# A Nanobody on Ni/Fe Hydrogenase: An Interface Read Residue by Residue

One glutamate gives this site its character. It sits in a loop of Ni/Fe hydrogenase from Balneolaceae, beside a helix, and in the starting design two arginines from the nanobody's CDR3 converge on it. Everything said here about binding rests on computed structure predictions, not on measurements.

Target sequence: MEKFLLIGVGNSGRADDGLGWLFLDEIKKRYPGIFITEYRYQLQVEDAELISHYDSVLFIDATQEKIPGGCALRPCESSGSFFYSSHLQSPEAIVYLSEELYGRTPVACTLHICGYEWELGEKPEKTALENLERALQLFHDTFFENAGPAIYKQKTEPVTL

Starting nanobody: QVQLVESGGGLVQAGGSLRLSCAASGSIGDIVIMGWYRQAPGKQRELVATINILRSTNYADSVKGRFTISRDNAKNTVYLQMNSLKPEDTAVYYCRHRTAQYGETTNYWGQGTQVTVSS

A model of the two together, with the target as the first chain:
């Protein structure tokens, strides 16, 4: 079994900016004990070390981009272009740093979920929640095409307490 | 207009190898799954192998250990390396690309390429 990490990025206190975290909440609810998940307000350089221990990484984040159908799953290519956004770490920059600092680059992709409301204290917008459901379906259809979710369950050593 | 074009089929002796490739012509968008299917005369089309956007693979039991699927995202191309071929691998092989657009998945299929394995 390859090690597969899900990283939800966002801020649940800012309406649709919480969609990445809501996605992870649903994943844990629908597929209990299957996936390793990490919640982030934003990606940081330290996340390059984290992902270097995984074979595959899915980043999930809300986007202001207008995507037909409300979500998209796209390859995440390593990119040193973080010099243009020195205070914000993109998934592409984190993958680049994982190779540069730790000698290992996971295979990565990003699930973008379209949002429309971003103000502090607001709840997620109705259409954004519909896009979240479409993103959950796309995740299911992509990663469980010919096998159930159990193929992603990581083997754990027995806990000795 | 998107068309998938398979290549690499042909006649080969049992125990031999072939490499199939399938490239999209035109703009196809983001491809989340690529796969190979086959159909022998008088049989239903069956899965051979799939590979998703994270390069996780799934194989039919009949080809495990002999066939290897791979993908090149930059070229929107899927490959099938077929080793230790057997006469029962004789079929028309079809590639499939599954895209995600408009919140829906769409399947594109190739025209098929003949693989014939002689005993």
């Amino acid at each position: 079994m390859e090690k597969f990490l899900l990283i939800g990025v966002g801020n649940s206190g800012r309406a649709d900016d919480g969609l990445g975290w809501l996605f992870l909440d649903e994943i844990k609810k629908r597929y209990p004990g299957i996936f390793i998940t990490e919640y982030r307000y934003q990606l940081q350089v330290e996340d390059a070390e984290l992902i270097s221990h995984y074979d595959s990484v899915l980043f999930i984040d809300a986007t202001q981009e207008k995507i037909p159908g409300g979500c998209a799953l796209r390859p995440c290519e390593s990119s040193g272009s973080f010099f243009y956004s020195s205070h914000l770490q993109s998934p592409e920059a984190i993958v680049y740093l994982s190779e540069e600092l730790y000698g290992r680059t996971p295979v990565a992709c990003t699930l973008h979920i379209c949002g429309y409301e971003w103000e502090l204290g607001e709840k997620p917008e109705k259409t954004a929640l519909e896009n979240l459901e479409r993103a959950l379906q796309l995740f299911h259809d992509t990663f469980f095409e010919n096998a159930g979710p159990a193929i992603y369950k990581q083997k754990t050593e027995p806990v000795t307490l | 207009q998107v068309q998938l074009v398979e290549s690499g089929g042909g006649l080969v002796q049992a125990g031999g190898s072939l490499r199939l490739s399938c490239a999209a012509s035109g703009s196809i968008g983001d491809i989340v799954i690529m796969g190979w299917y086959r159909q022998a005369p008088g049989k239903q089309r069956e899965l051979v192998a799939t590979i998703n956007i994270l390069r996780s693979t799934n194989y039919a039991d009949s080809v495990k250990g002999r066939f290897t699927i791979s993908r090149d995202n930059a070229k929107n191309t899927v490959y099938l390396q077929m080793n230790s071929l057997k006469p029962e691998d004789t079929a028309v092989y079809y590639c499939r690309h599954r895209t995600a657009q408009y919140g829906e998945t769409t399947n594109y299929w190739g025209q098929g390429t003949q693989v014939t394995v002689s005993s």

The glutamate is the target's Glu145. Near it lie the target's Thr142 and Phe143, on a helix, and Asn146, in the loop. Beyond them is an apolar patch built largely from strands: Phe4, Val107, Ala108 and Cys109, with Leu73, Arg74 and Pro75 along one side.

The nanobody's CDR2 covers this patch through Ile53 and Leu54. CDR1 supplies Asp30, which forms a salt bridge with the target's Arg74, along with Val32 and Ile33. CDR3 brings Arg96 and Arg98 to Glu145 and rests Tyr102 on the target's Pro68. Numbers run sequentially along each chain, so they do not follow antibody numbering schemes. The starting design is the first baseline.

## V32I

Replacing Val32 in CDR1 with isoleucine leaves predicted affinity about level, and the baseline is kept. Valine packs on the target's Leu73 and Thr142, and isoleucine does the same. The two side chains are both branched and apolar, differing by one carbon, which probably explains why so little changes.

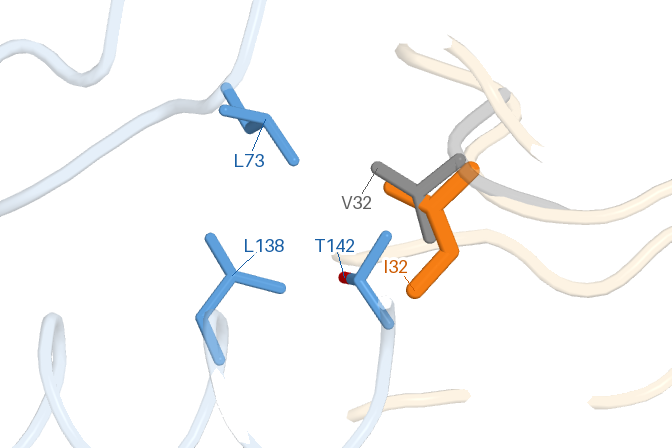
V32I beside the target's Leu73, Leu138 and Thr142, with the old side chain in gray, the new one in orange and the target's residues in blue. Here and below, any dashes link polar atoms that lie close in one sampled model; a bond that most other predictions lack is treated as absent in the text.

## N52W

Predicted affinity falls sharply when Asn52 in CDR2 becomes tryptophan, so the baseline stays. Asparagine packs on the target's Phe143. With tryptophan the model cannot place the nanobody reliably, and no new contacts can be read. The likely problem is size: a large aromatic replaces a small polar residue in a crowded spot.

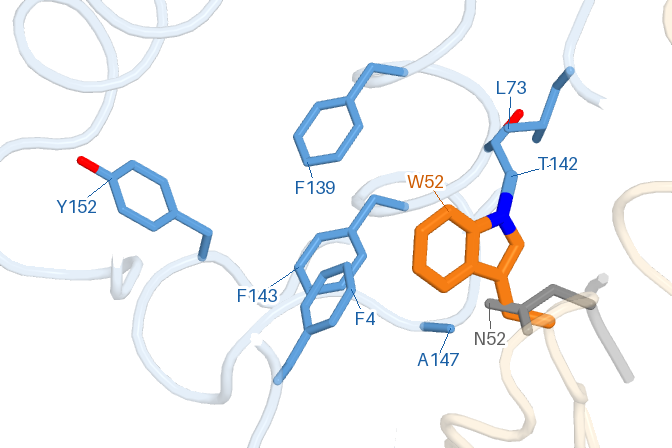
N52W near the target's Leu73, Thr142, Phe143 and Tyr152.

## V32F

At Val32 again, phenylalanine brings a steep fall in predicted affinity, and the variant is set aside. The valine's packing on the target's Leu73 and Thr142 gives way to an uncertain placement with no dependable contacts. Since isoleucine is tolerated here, apolar character alone is not the difficulty; the bulk of the aromatic ring is the more plausible one.

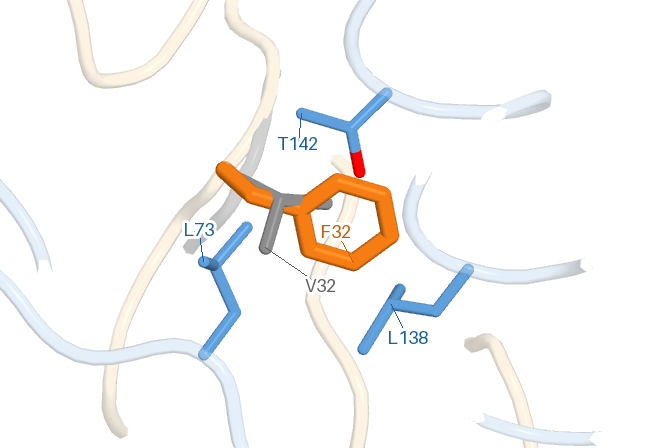
V32F facing the target's Leu73, Leu138 and Thr142.

## R98Y/Y102W

This variant changes two CDR3 residues, Arg98 to tyrosine and Tyr102 to tryptophan, and its predicted affinity falls far below the baseline's, which remains in place. Arg98 forms a salt bridge with the target's Glu145; Tyr102 packs on the target's Pro68 and shares a backbone-to-backbone hydrogen bond with it. The new complex is too uncertain to show what replaces them. Loss of the positive charge opposite Glu145 is a reasonable suspect, but the pair cannot be separated.

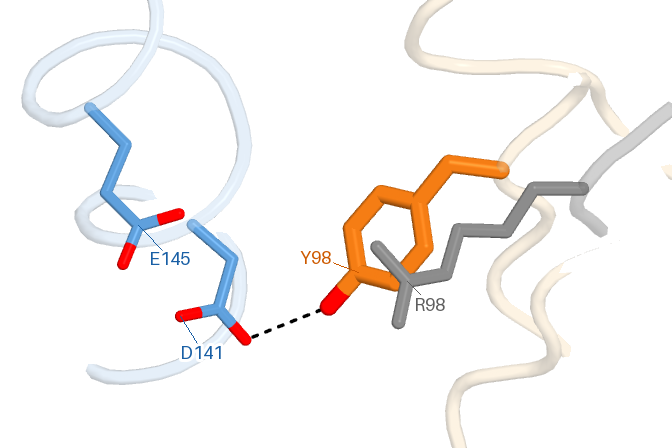
R98Y, with the target's Asp141 and Glu145.

## S56F

Exchanging Ser56 in CDR2 for phenylalanine raises predicted affinity, and the variant becomes the new baseline. The nanobody's serine has no lasting contact with the target. Phenylalanine packs on the target's Glu2, Phe4, Ser56, Phe143 and Tyr152, while neighboring Ile53 gives up its contact with Phe143. The gain probably comes from a large aromatic surface meeting a largely aromatic corner that serine left unused.

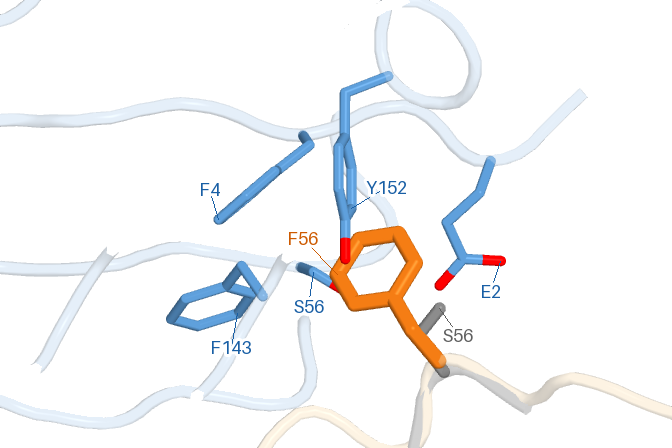
S56F among the target's Glu2, Phe4, Ser56, Phe143 and Tyr152.

## L54N

With asparagine in place of Leu54 in CDR2, predicted affinity drops steeply, and the S56F baseline holds. Leucine is buried against the target's Phe4, Ser56, Val107, Ala108, Cys109 and Phe143. No trustworthy arrangement emerges for asparagine. A polar amide is probably a poor tenant for such an apolar pocket.

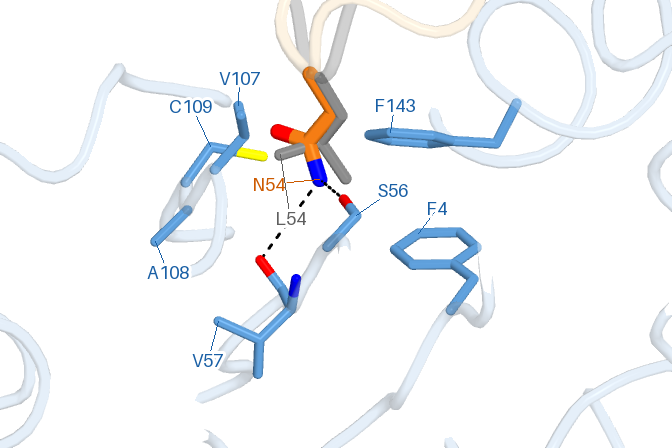
L54N in the pocket formed by the target's Phe4, Val107, Ala108, Cys109 and Phe143.

## R98K

Lysine at position 98 in CDR3, where the baseline has arginine, lifts predicted affinity, and the substitution is carried forward. Both side chains form a salt bridge with the target's Glu145, so the positive charge is preserved. Asp30 in CDR1 also gains packing on the target's Arg74. These contacts show why lysine is acceptable, but they do not clearly show why it should be better.

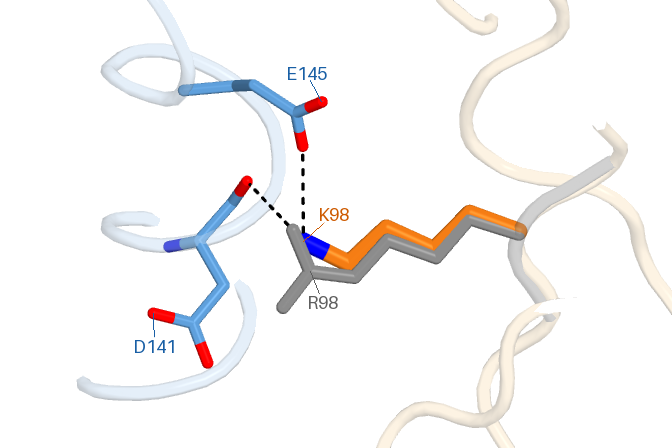
R98K opposite the target's Glu145, with Asp141 nearby.

## T50A/R55Q

Two CDR2 substitutions, Thr50 to alanine and Arg55 to glutamine, together send predicted affinity down sharply, and the baseline is unchanged. Thr50 hydrogen-bonds to the target's Asn146; alanine only grazes Asn146 and Ala147. Position 55 makes a slight contact with the target's Val107 before and after. Asp30 loses its packing on Arg74 and Ile33 its packing on Glu145, though Asn52 gains a hydrogen bond to the backbone of Thr142. Alanine's inability to replace the threonine's polar contact may matter most, but the pairing leaves that unproven.

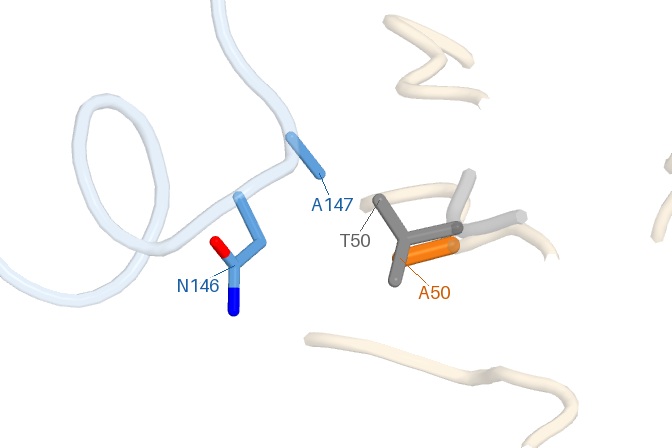
T50A next to the target's Asn146 and Ala147.

## I33P

Proline at Ile33 in CDR1 causes a severe fall in predicted affinity, and the baseline continues. Isoleucine packs on the target's Thr142 and Glu145, whereas the proline variant has no pose firm enough to interpret. Proline's ring restricts the backbone, so it may disturb the loop as well as remove the isoleucine's side chain.

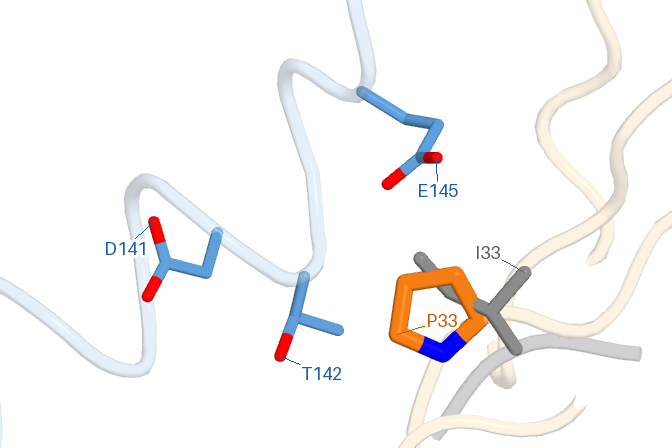
I33P by the target's Asp141, Thr142 and Glu145.

## R96S/Y102R

In CDR3, Arg96 becomes serine and Tyr102 becomes arginine; predicted affinity falls, and the variant is not adopted. Arg96 loses its salt bridge with the target's Glu145, as serine makes no stable contact. Arginine at 102 packs on the target's Gly69 instead of Pro68. Val32, Ile33 and Thr50 lose contacts too, while Asn52, Ile53 and Phe56 gain some. The missing charge pair offers a plausible reason, although the second substitution may contribute.

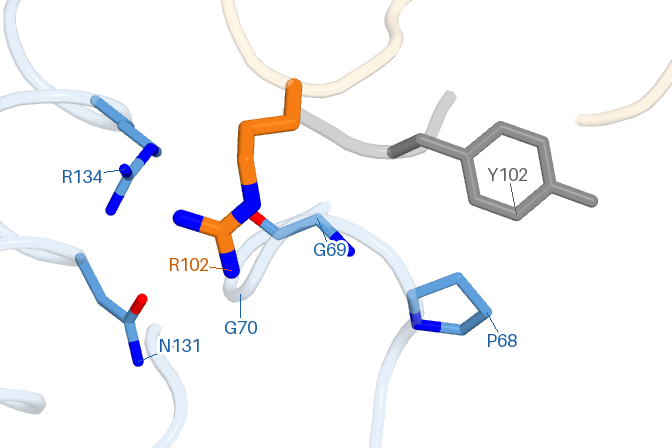
Y102R near the target's Pro68 and Gly69.

## I53L

Changing Ile53 in CDR2 to leucine lowers predicted affinity, so the baseline survives. Both residues pack on the target's Leu73, Arg74, Pro75 and Cys109, and the contacts therefore do not explain the loss. Leucine has the same size and polarity but branches differently, which hints that shape matters here.

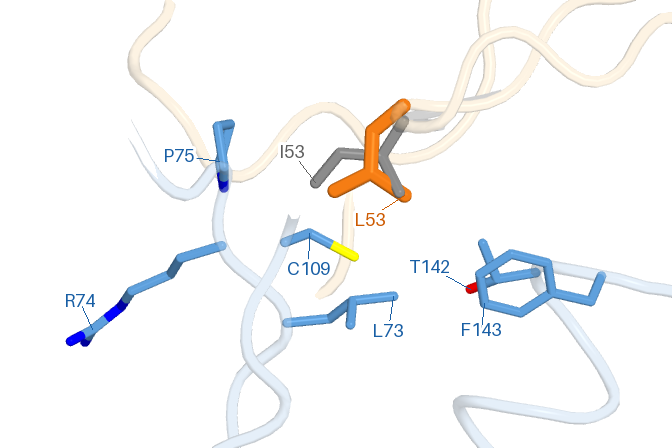
I53L over the target's Leu73, Arg74, Pro75 and Cys109.

## L54T

Threonine at Leu54 in CDR2 produces a sharp drop in predicted affinity, and the baseline keeps its leucine. Packing shrinks to the target's Phe4 and Phe143, with a hydrogen bond from the nanobody's own backbone to the target's Ser56. Phe56 also loses its contacts with Ser56 and Phe143, while Asn52 gains a hydrogen bond to Tyr152. As with asparagine, a smaller, more polar side chain probably fills this apolar pocket poorly.

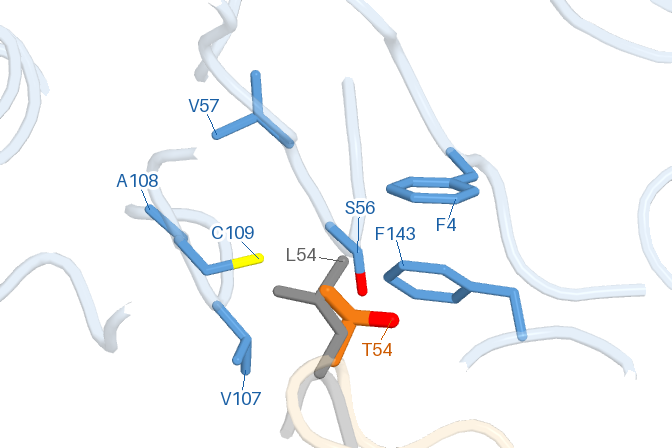
L54T in the pocket lined by the target's Phe4, Ser56, Val107, Cys109 and Phe143.

## I33L

Predicted affinity falls when leucine takes the place of Ile33 in CDR1, and the baseline stands. Leucine still packs on the target's Glu145 but no longer on Thr142. Elsewhere, Thr50 loses its hydrogen bond to Asn146 and Phe56 its packing on Phe143, despite new hydrogen bonds from Asn52 and Asn58. The leucine's different branching may suit this spot less well.

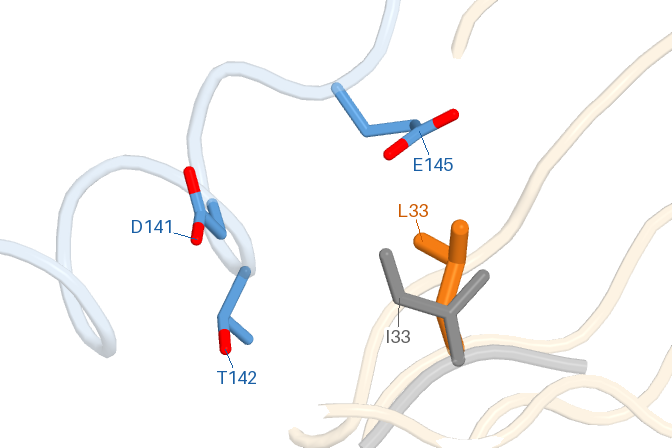
I33L alongside the target's Asp141, Thr142 and Glu145.

## L54M/N58F

Here two CDR2 residues change, Leu54 to methionine and Asn58 to phenylalanine, and predicted affinity rises, making this the new baseline. Methionine keeps all of the leucine's contacts and adds the target's Val57 and Leu58. Phenylalanine packs on Asn146, as asparagine did, and also on Ala147. Asn52 moves its packing from Phe143 to Thr142 and hydrogen-bonds to that residue's backbone, while Asp30 and Val32 each lose one packing contact. Added apolar surface is a likely source of the gain, but its division between the two is unknown.

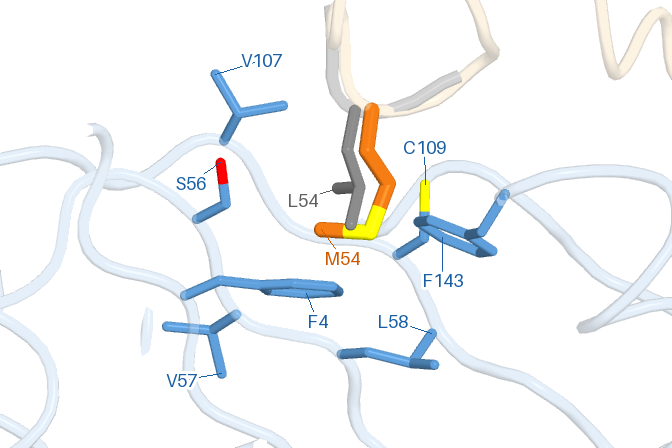
L54M among the target's Phe4, Val57, Leu58, Val107 and Phe143.

## D30L/K98R

Leucine for Asp30 in CDR1, together with arginine for Lys98 in CDR3, cuts predicted affinity heavily, and the baseline is retained. Asp30 gives up its salt bridge with the target's Arg74 for packing on Leu73, Arg74 and Pro75. Arginine at 98 keeps both the salt bridge with Glu145 and the hydrogen bond to the backbone of Asp141. Thr50 also loses its hydrogen bond to Asn146. Removing the negative charge facing Arg74 is the likelier cause, though neither substitution is tested alone against this baseline.

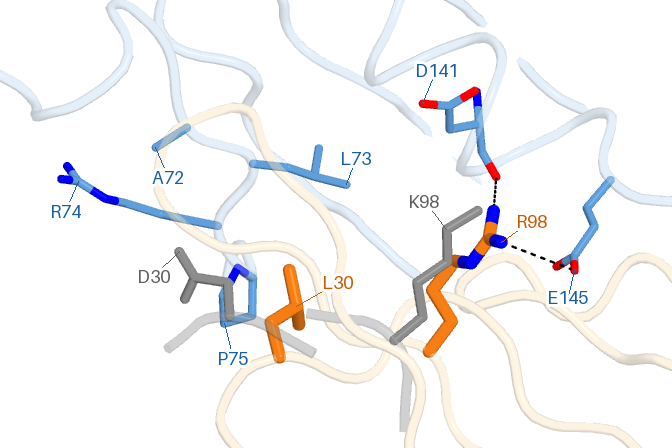
D30L and K98R, with the target's Leu73, Arg74, Pro75, Asp141 and Glu145.

## T50Y

Tyrosine at Thr50 in CDR2 makes predicted affinity plunge, and the baseline is left as it was. Threonine's hydrogen bond to the target's Asn146 is replaced by one to that residue's backbone, with packing on Glu145 and Asn146. Yet Phe58 loses its packing on Asn146, and Lys98 its hydrogen bond to Asp141. The bulky ring probably displaces its neighbors.

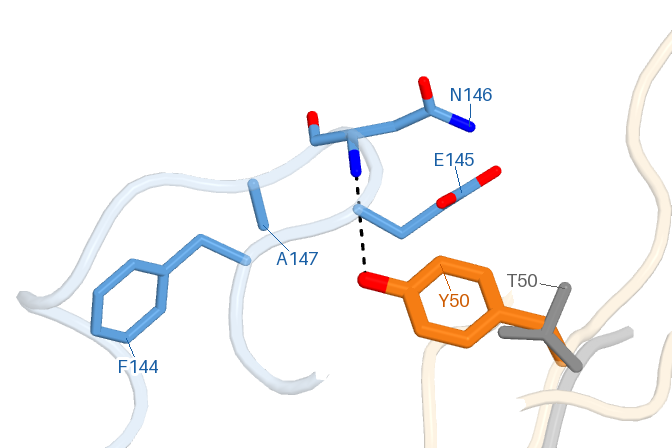
T50Y against the target's Phe144, Glu145, Asn146 and Ala147.

## The best design

The best design carries S56F, R98K, L54M and N58F, and its predicted affinity is far above that of the starting nanobody.

Final nanobody: QVQLVESGGGLVQAGGSLRLSCAASGSIGDIVIMGWYRQAPGKQRELVATINIMRFTFYADSVKGRFTISRDNAKNTVYLQMNSLKPEDTAVYYCRHKTAQYGETTNYWGQGTQVTVSS

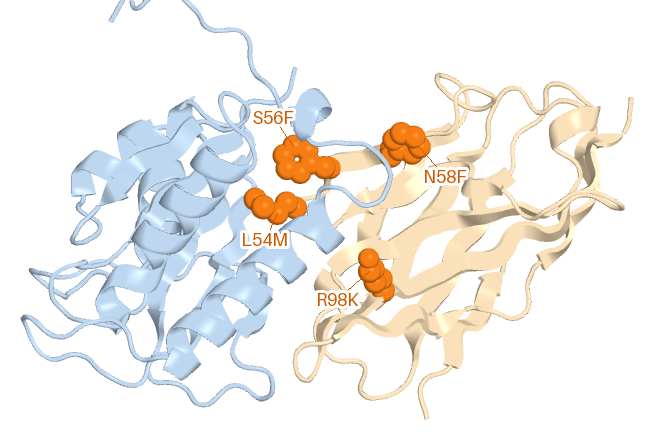
The whole final complex, with the target in pale blue, the nanobody in pale orange and the substituted side chains as orange spheres.

## What this target wants from a binder

The predictions favor an apolar center framed by matched charges. Position 54 carries the center: it calls for a long, flexible apolar side chain such as leucine or methionine, and both polar replacements fail badly. Position 53 favors isoleucine over leucine. Position 56 rewards an aromatic ring against the target's Phe4, Phe143 and Tyr152, and phenylalanine at 58 looks helpful beside Asn146 and Ala147, though it was tried only alongside methionine at 54.

Around that center, position 98 should be positively charged to meet Glu145, with lysine predicted to be better than arginine in the one direct comparison. A positive charge at 96 and a negative one at 30, facing Arg74, also appear worth keeping, but the evidence for each comes from paired substitutions.

CDR1 and the start of CDR2 leave less room. Position 32 accepts valine or isoleucine but not phenylalanine, and position 33 favors isoleucine over leucine or proline. Position 50 suits threonine, small and polar; tyrosine fails there alone, and alanine fails in a pair. Tryptophan at 52 is best avoided. In short, the predictions favor adding apolar bulk at the CDR2 positions with room for it, while keeping the charges and the tightly fitted residues around them.